Designing a nanobody against a DUF4783 domain-containing protein

The target is a DUF4783 domain-containing protein from Bacteroidota.

Target sequence: MKRFFLIAGLSLFLMSFTYFQDSGAIIEALKSTDVSKISSYFDDYVDLKIMEKDEVKNMGRNQAGVLLRSFFSENGVKAFEKISDRQLGNTMYVTGKLTGNNKNYNITLLLRAKDGKYQILTIRIS

Starting nanobody, numbered sequentially along the chain: EVQLVESGGGVVQPGGSLRLSCAASGFIDSSDILYWYRQAAGIERELIARIFRDGDTDYVDSVKGRFTISRDNSENTMYLQMNSLRAEDTGLYYCAKPNLDTGNLDDFDIWGQGTLVTVSS

Computed backbone of the complex, before any changes:
């Protein structure tokens, strides 16, 4: 009975630890404004909309990283502040603000936890 | 802009089945995430089912095993098959998709008008 309880308890701890690897690492990557770090959390394909351009759905993660880096560099993005979030099971909507050289931008992200890791599915910047 | 229209609601006895449809008037492709929400009287809308771009589905516990979400991308239509209906399933059912063009959570989803499901003996 104690041995059975220990096995069940250990499995529960491992699942809890995996569950607690939440969106925090992605938020810290955003705060760093390090696009290489941010893009390391991309899903294989990402939906990306930047400003008034048409959304590009199902963009490969490398291309999405290149476009995001160009946006950050060209606009001098130097800070991120999370404004709000809404968690729906294993997904999370995050809204925030990017501080650039001349203006601020709204950013919205859709995240999904899969296989014990959060990944970025969608980014919109306006 | 995409407009969503639900249909298939009605009155059914406990244990019965209904199939809801959500038709889109604009483009919906396989990368869109699509939702079913439910609103009982006096309660906020709740997300009950969703289907992701990779075909994964997710359900709240109260409907798991009884409800099945699916999509037919060639017809721009999403479905909710509801089996083993219970009185607590009574409510207005909405389809929705994310509206991620702003940082405003209040405008976070694009909604249909809803279809009423009544489960009564």
């Amino acid at each position: 009975m104690k041995r059975f309880f220990l096995i069940a308890g250990l499995s529960l701890f491992l699942m809890s630890f995996t569950y607690f690897q939440d969106s925090g690492a992605i938020i810290e990557a955003l705060k760093s404004t390090d696009v290489s770090k941010i893009s390391s959390y991309f899903d294989d394909y990402v939906d990306l909309k930047i400003m008034e351009k048409d959304e590009v759905k199902n963009m490969g993660r490398n291309q999405a990283g290149v476009l995001l880096r160009s946006f950050f560099s060209e606009n001098g993005v130097k800070a991120f502040e999370k404004i709000s979030d809404r968690q729906l099971g294993n997904t999370m909507y995050v809204t925030g603000k990017l501080t650039g050289n001349n203006k601020n931008y709204n950013i919205t992200l859709l995240l999904r936890a899969k296989d014990g890791k959060y990944q970025i599915l969608t980014i919109r910047i306006s | 802009e995409v407009q969503l229209v639900e249909s298939g609601g009605g009155v059914v006895q406990p244990g019965g089945s209904l199939r809801l449809s959500c038709a889109a008037s604009g483009f919906i492709d396989s990368s869109d995430i699509l939702y079913w929400y439910r609103q009982a009287a006096g309660i906020e809308r709740e997300l009950i089912a969703r289907i992701f771009r990779d075909g994964d589905t997710d359900y709240v516990d109260s409907v798991k095993g009884r409800f099945t979400i699916s999509r037919d991308n060639s017809e721009n239509t999403m479905y909710l098959q509801m089996n083993s209906l219970r009185a607590e399933d009574t409510g207005l059912y909405y389809c929705a998709k994310p509206n991620l063009d702003t940082g405003n959570l209040d405008d976070f989803d694009i909604w249909g008008q809803g279809t009423l499901v009544t489960v009564s003996s």

All structures and binding outcomes here are predictions, with no experimental measurements behind them.

1. Problem: After Asp101→Asn and Asp109→Trp in CDR3, does the binder attach better than before? Solution: Yes, it is predicted to attach better. The starting design has no reliable placement on the target, but this candidate finds one. Its Trp109 rests on target Leu88, while Asn101 only grazes target Lys49, Arg124 and Ser126. The hydrophobic contact may help, as may shedding two negative charges. This candidate becomes the template, the best design so far, on which new swaps are made.

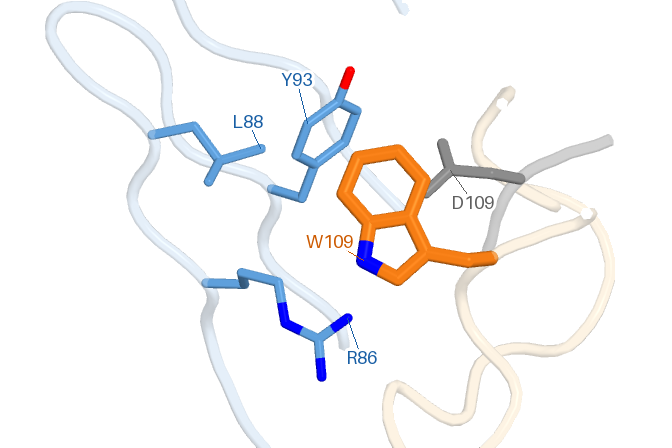
Asp109→Trp, with the old side chain gray, the new one orange, and target Arg86, Leu88 and Tyr93 blue. Here and below, any dashes link polar atoms that lie close in one sampled model; only those that persist from model to model count as bonds in the text.

2. Problem: Do Arg53→Lys in CDR2 and Trp109→Asp in CDR3 improve binding? Solution: No, predicted binding is far worse. In the template, Arg53 forms a salt bridge with target Asp47 and a hydrogen bond with target Asn58, and Trp109 covers target Leu88. The candidate has no dependable pose, suggesting that this template cannot afford changes at both sites together. Neither swap is kept.

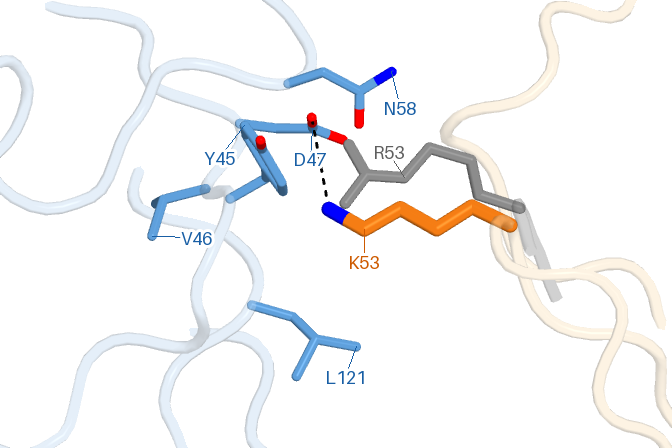
Arg53→Lys beside target Tyr45, Asp47 and Asn58.

3. Problem: Arg50→Trp and Arg53→Lys, both in CDR2: keep or toss? Solution: Keep both; modelled binding improves. Arg50 hydrogen-bonds to the target's Asn90, Thr91 and Leu88 backbone, whereas Trp50 lies against the target's Gly89–Asn90 loop and retains the Asn90 bond. Lys53 preserves arginine's links to target Asp47 and Asn58 and also packs against Asp47. Nearby contacts rearrange: binder Tyr35 gains a hydrogen bond to target Thr91, while binder Asp32 loses its salt bridge to target Arg124. A flat ring plausibly suits the exposed backbone at glycine, though neither swap is tested alone.

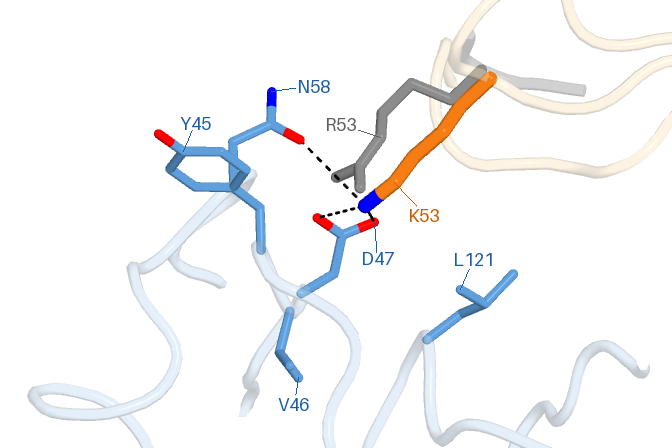
Arg53→Lys with target Asp47, Asn58 and Leu121.

4. Problem: With Trp50→Asp in CDR2 and Pro98→Tyr in CDR3, does the binder hold on better? Solution: No, it is expected to hold far less well, so the template stays. Asp50 gives up the target's Gly89–Asn90 loop and finds no lasting partner. Pro98 touches target Tyr93, whereas Tyr98 meets target Leu110. A new salt bridge from binder Asp58 to target Arg112 apparently cannot repay the lost packing.

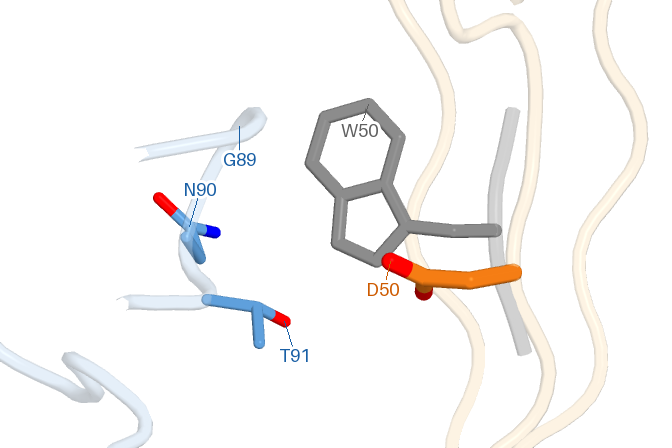
Trp50→Asp near target Gly89, Asn90 and Thr91.

5. Problem: Do Leu100→Ile and Phe108→Ile in CDR3 strengthen binding? Solution: No, computed binding stays about the same, and the template is unchanged. Like leucine, Ile100 sits against target Tyr93 and Arg124. Ile108 keeps phenylalanine's contact with target Tyr93 but misses target Arg86, while binder Leu105 gains contact with that tyrosine. These hydrophobic replacements seem to roughly balance out.

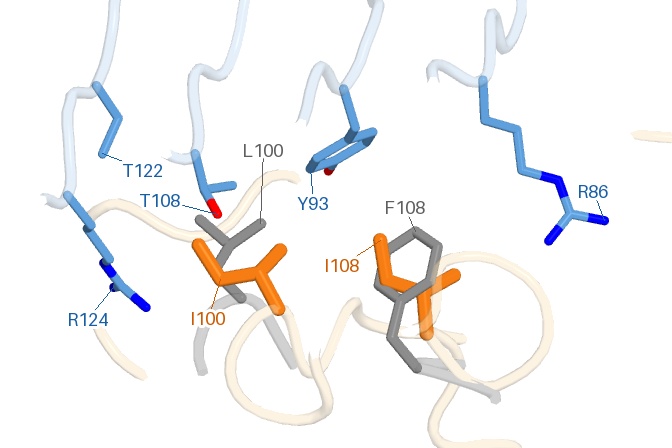
Leu100→Ile and Phe108→Ile among target Arg86, Tyr93 and Arg124.

6. Problem: Trp50→Arg and Phe52→Leu in CDR2: keep or toss? Solution: Toss; predicted binding worsens. The binder adopts a different pose. Arg50 leaves the target's Gly89–Asn90 loop and pairs with target Asp43, but sits near the similarly charged target Arg112. Phe52 nestles against target Thr91, Arg112 and Leu121, whereas Leu52 meets target Tyr45 and Asn58. The two aromatic rings probably help hold the template's orientation.

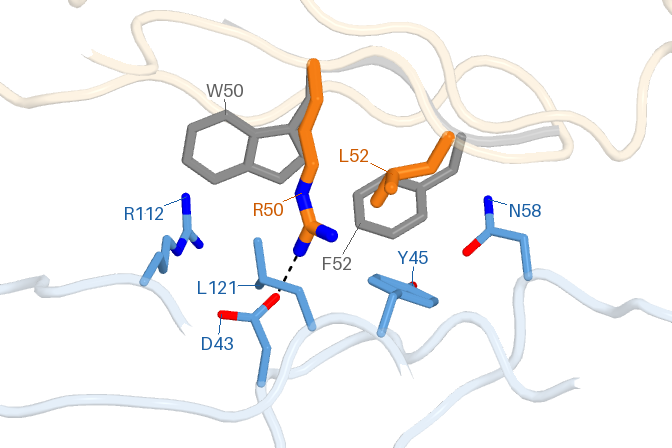
Trp50→Arg and Phe52→Leu near target Asp43, Tyr45, Asn58 and Arg112, with the old binder overlaid on the new pose.

7. Problem: After Trp50→Arg in CDR2 and Phe108→Ile in CDR3, is attachment better? Solution: No, it is predicted to be far poorer, and the template stands. No reliable pose remains to replace the one with Trp50 on target Gly89 and Asn90, and Phe108 on target Arg86 and Tyr93. Since candidate 5 tolerates Ile108, suspicion falls on losing Trp50, although the combination may matter.

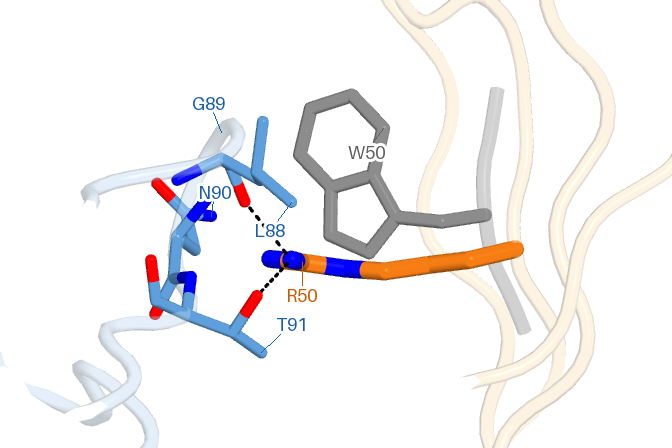
Trp50→Arg with target Leu88, Gly89, Asn90 and Thr91.

8. Problem: Do Asn101→Trp and Phe108→Val in CDR3 make for better binding? Solution: No, modelled binding is worse, and both are dropped. Trp101 exchanges asparagine's hydrogen bond to target Arg124 for packing against that arginine and target Lys49. Val108 still reaches target Tyr93 but loses target Arg86, and binder Leu105 parts from target Asp85 and Arg86. The added bulk may not compensate for a lost hydrogen bond and looser packing along this strand.

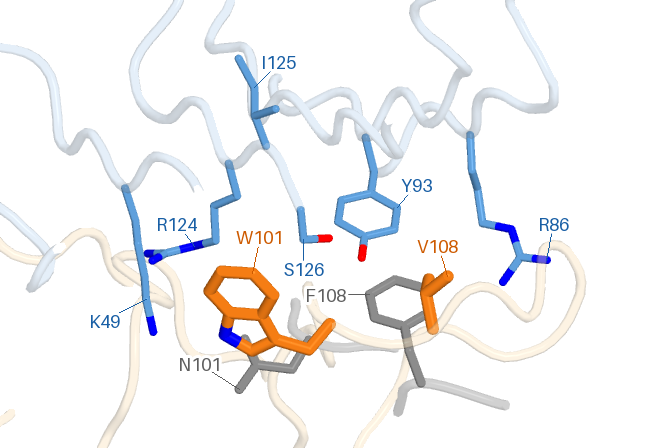
Asn101→Trp and Phe108→Val with target Lys49, Arg86, Tyr93 and Arg124.

9. Problem: Leu100→Trp and Trp109→Asp in CDR3: keep or toss? Solution: Keep; computed binding improves, and both enter the template. Trp100 retains leucine's contacts with target Tyr93 and Arg124 and extends to target Thr108 and Thr122. Asp109 trades packing against target Leu88 for a salt bridge with target Arg86. Broader coverage and charge pairing could both contribute. The template now carries both swaps from candidate 2, so their effect evidently depends on the surrounding residues.

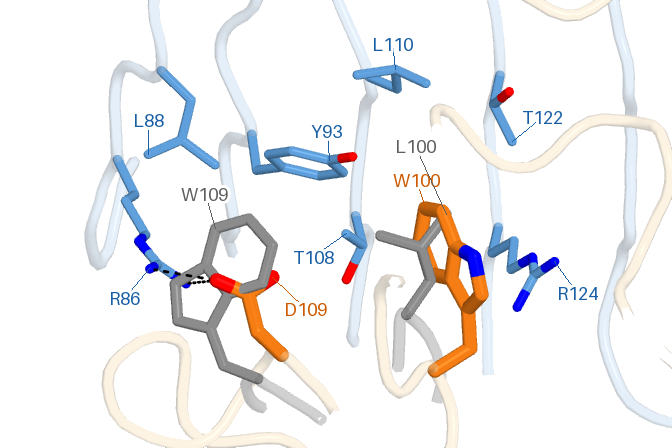
Leu100→Trp and Trp109→Asp with target Arg86, Leu88, Tyr93, Thr108, Thr122 and Arg124.

10. Problem: With Ile33→Met in CDR1 and Asp58→His in CDR2, does the binder attach more firmly? Solution: No, it is expected to attach less well, so neither is kept. Met33 touches target Thr91 and Leu110 just as isoleucine does, and His58 keeps the hydrogen bond to target Asn90 while adding packing there. The cost may lie elsewhere: despite some new packing, binder Tyr35 loses its hydrogen bond to target Thr91, and binder Asp56 its salt bridge to target Lys114.

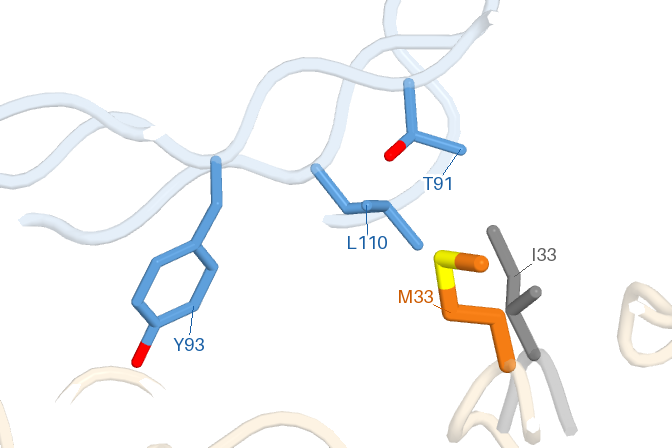
Ile33→Met beside target Thr91, Tyr93 and Leu110.

11. Problem: Do Ile33→Phe in CDR1 and Phe108→Val in CDR3 raise affinity? Solution: No, predicted affinity falls sharply, and the template is retained. There, Ile33 lies against target Thr91 and Leu110, and Phe108 against target Tyr93. The candidate cannot be placed with confidence. A rigid ring at binder position 33 might crowd the interface while valine covers less of it, but there are no new contacts to confirm this.

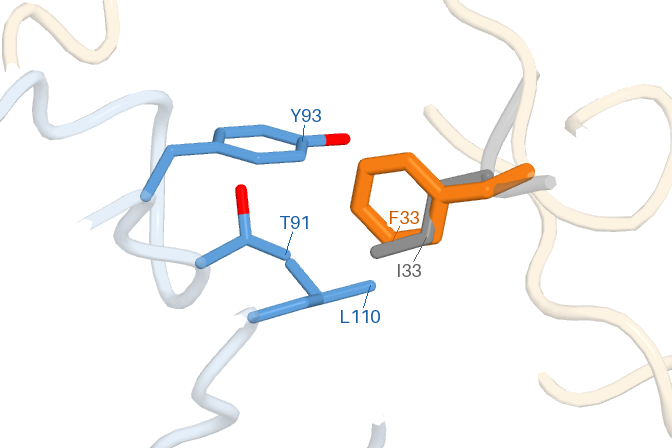
Ile33→Phe overlaid on the template's pose, with target Thr91, Tyr93 and Leu110.

12. Problem: Phe52→Ser in CDR2, with Trp100→Leu and Leu105→Ile in CDR3: keep or toss? Solution: Toss; modelled binding worsens greatly. No convincing pose survives changes to three packing sites: Phe52 on target Thr91, Arg112 and Leu121; Trp100 on target Tyr93, Thr108, Thr122 and Arg124; and Leu105 on target Ser84, Asp85, Arg86 and Thr95. Earlier templates dock with Leu100, so that swap alone seems an unlikely explanation.

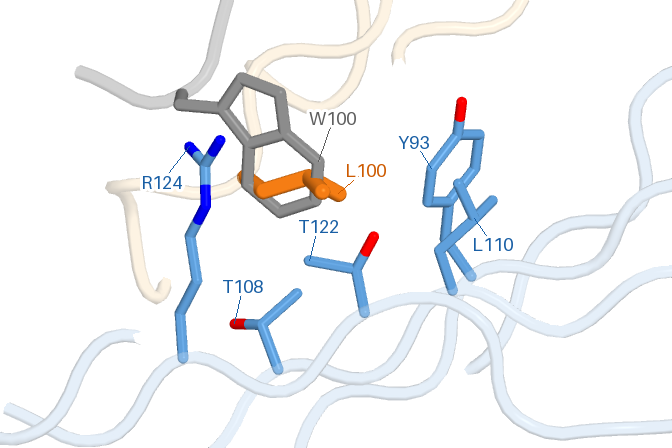
Trp100→Leu among target Tyr93, Thr108, Thr122 and Arg124.

13. Problem: After Asp29→Leu in CDR1, with Gly103→Val and Asn104→Asp in CDR3, does the binder attach better? Solution: Yes, it is predicted to attach far better, and all three join the template. Asp29 forms salt bridges with target Lys57 and Arg124 but lies near the negative target Glu55; Leu29 has no stable contact. Val103 reaches target Asn106, where glycine has no steady partner, and binder position 104 stays unengaged. Binder Ser31 switches from target Asp47 to Lys57, and binder Tyr35 gains packing against target Tyr93, while binder Ile33 loses its packing. Relieved repulsion and new contacts may both help, but no swap can be credited alone.

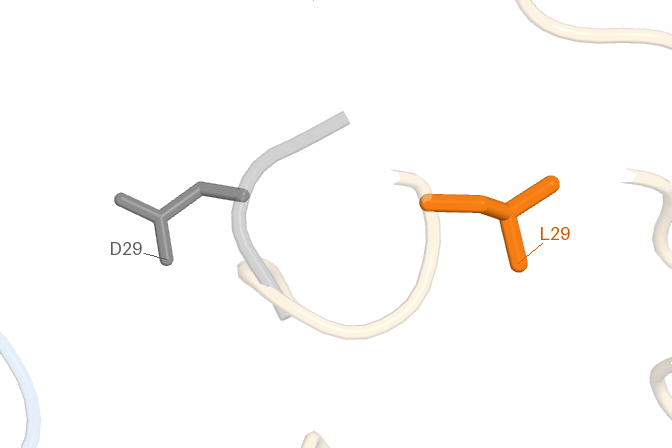
Asp29→Leu, with the old binder overlaid on the new pose and no target residue near enough to draw.

14. Problem: Do Asp58→Asn in CDR2 and Val103→Ile in CDR3 improve binding? Solution: No, computed binding is about as before, so the template stays. Asn58 preserves the hydrogen bond to target Asn90, which apparently needs no charge. Ile103 touches target Asn106 as valine does, and its extra carbon finds no new partner.

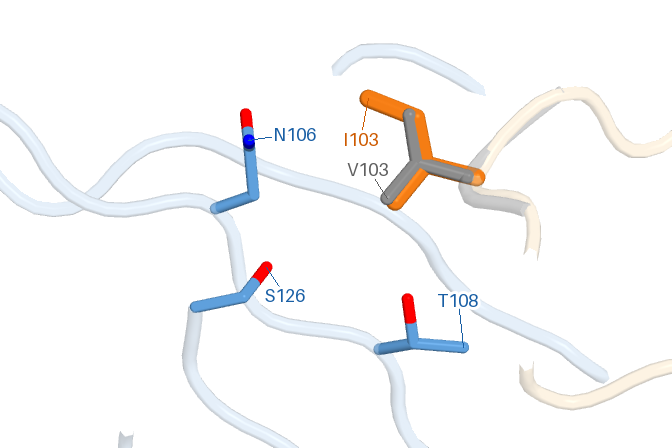
Val103→Ile near target Asn106, Thr108 and Ser126.

15. Problem: Trp50→Val in CDR2, with Leu105→Asp and Phe108→Ile in CDR3: keep or toss? Solution: Toss; predicted binding is far worse. The pose shifts, and Val50 meets target Leu88 instead of Gly89 and Asn90. Asp105 abandons leucine's patch of target Ser84, Asp85, Arg86, Tyr93 and Thr95, perhaps because burying a charge beside Asp85 is costly. Ile108 loses target Tyr93 and Thr108. New salt bridges to target Lys57 and Lys114 do not appear to compensate.

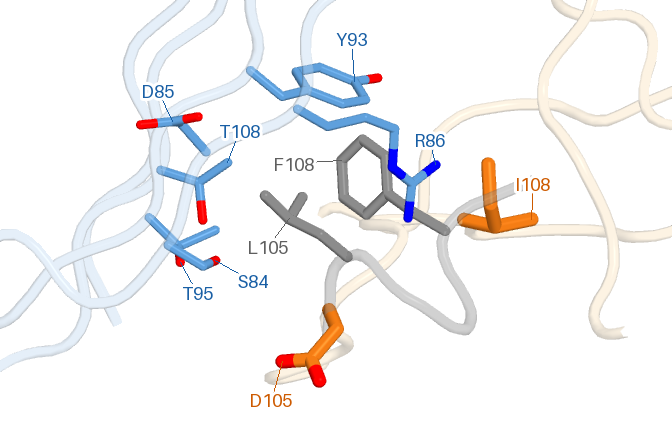
Leu105→Asp and Phe108→Ile with target Asp85, Arg86, Tyr93, Thr95 and Thr108.

The best design overall is candidate 13, predicted to bind far better than the start. It carries Asp29→Leu, Arg50→Trp, Arg53→Lys, Leu100→Trp, Asp101→Asn, Gly103→Val and Asn104→Asp.

Final sequence: EVQLVESGGGVVQPGGSLRLSCAASGFILSSDILYWYRQAAGIERELIAWIFKDGDTDYVDSVKGRFTISRDNSENTMYLQMNSLRAEDTGLYYCAKPNWNTVDLDDFDIWGQGTLVTVSS

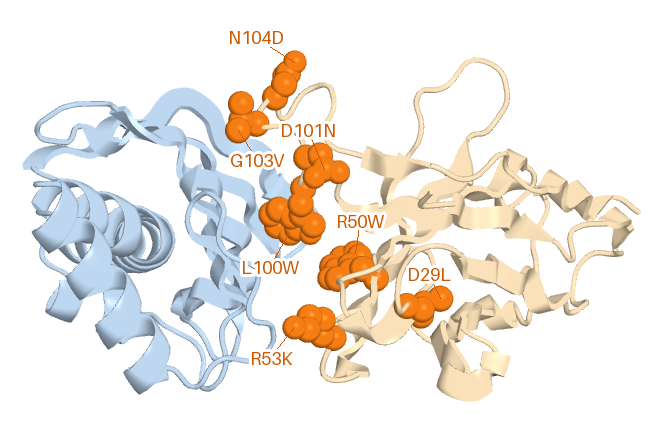
The whole final complex, with the target pale blue, the binder pale orange, and side chains that differ from the start as orange spheres.

The predictions favor a binder that spreads aromatic and aliphatic side chains across the target's strands and adjoining loop. In CDR2, that means Trp50 on target Gly89 and Asn90, and Phe52 against target Thr91, Arg112 and Leu121. In CDR3, a broad Trp100, an aliphatic Leu105 and a hydrophobic Phe108 surround target Tyr93, while valine or isoleucine at binder position 103 reaches target Asn106.

Matched polar contacts complete the modelled interface. Binder Lys53 pairs with target Asp47, binder Asp54 and Asp56 with the target's Arg112 and Lys114 patch, and binder Asp109 with target Arg86. Binder Tyr35 hydrogen-bonds to target Thr91 and Tyr93, and aspartate or asparagine at binder position 58 to target Asn90.

The predictions disfavor candidates that remove the binder's rings at 50 or 52, replace Leu105, or put methionine or phenylalanine at 33, and possibly those with an acid near target Glu55. Shrinking binder Phe108 is tolerated in only one combination, and extra salt bridges do not rescue candidates that lose Trp50. Because every candidate combines swaps, these preferences for individual positions remain inferences.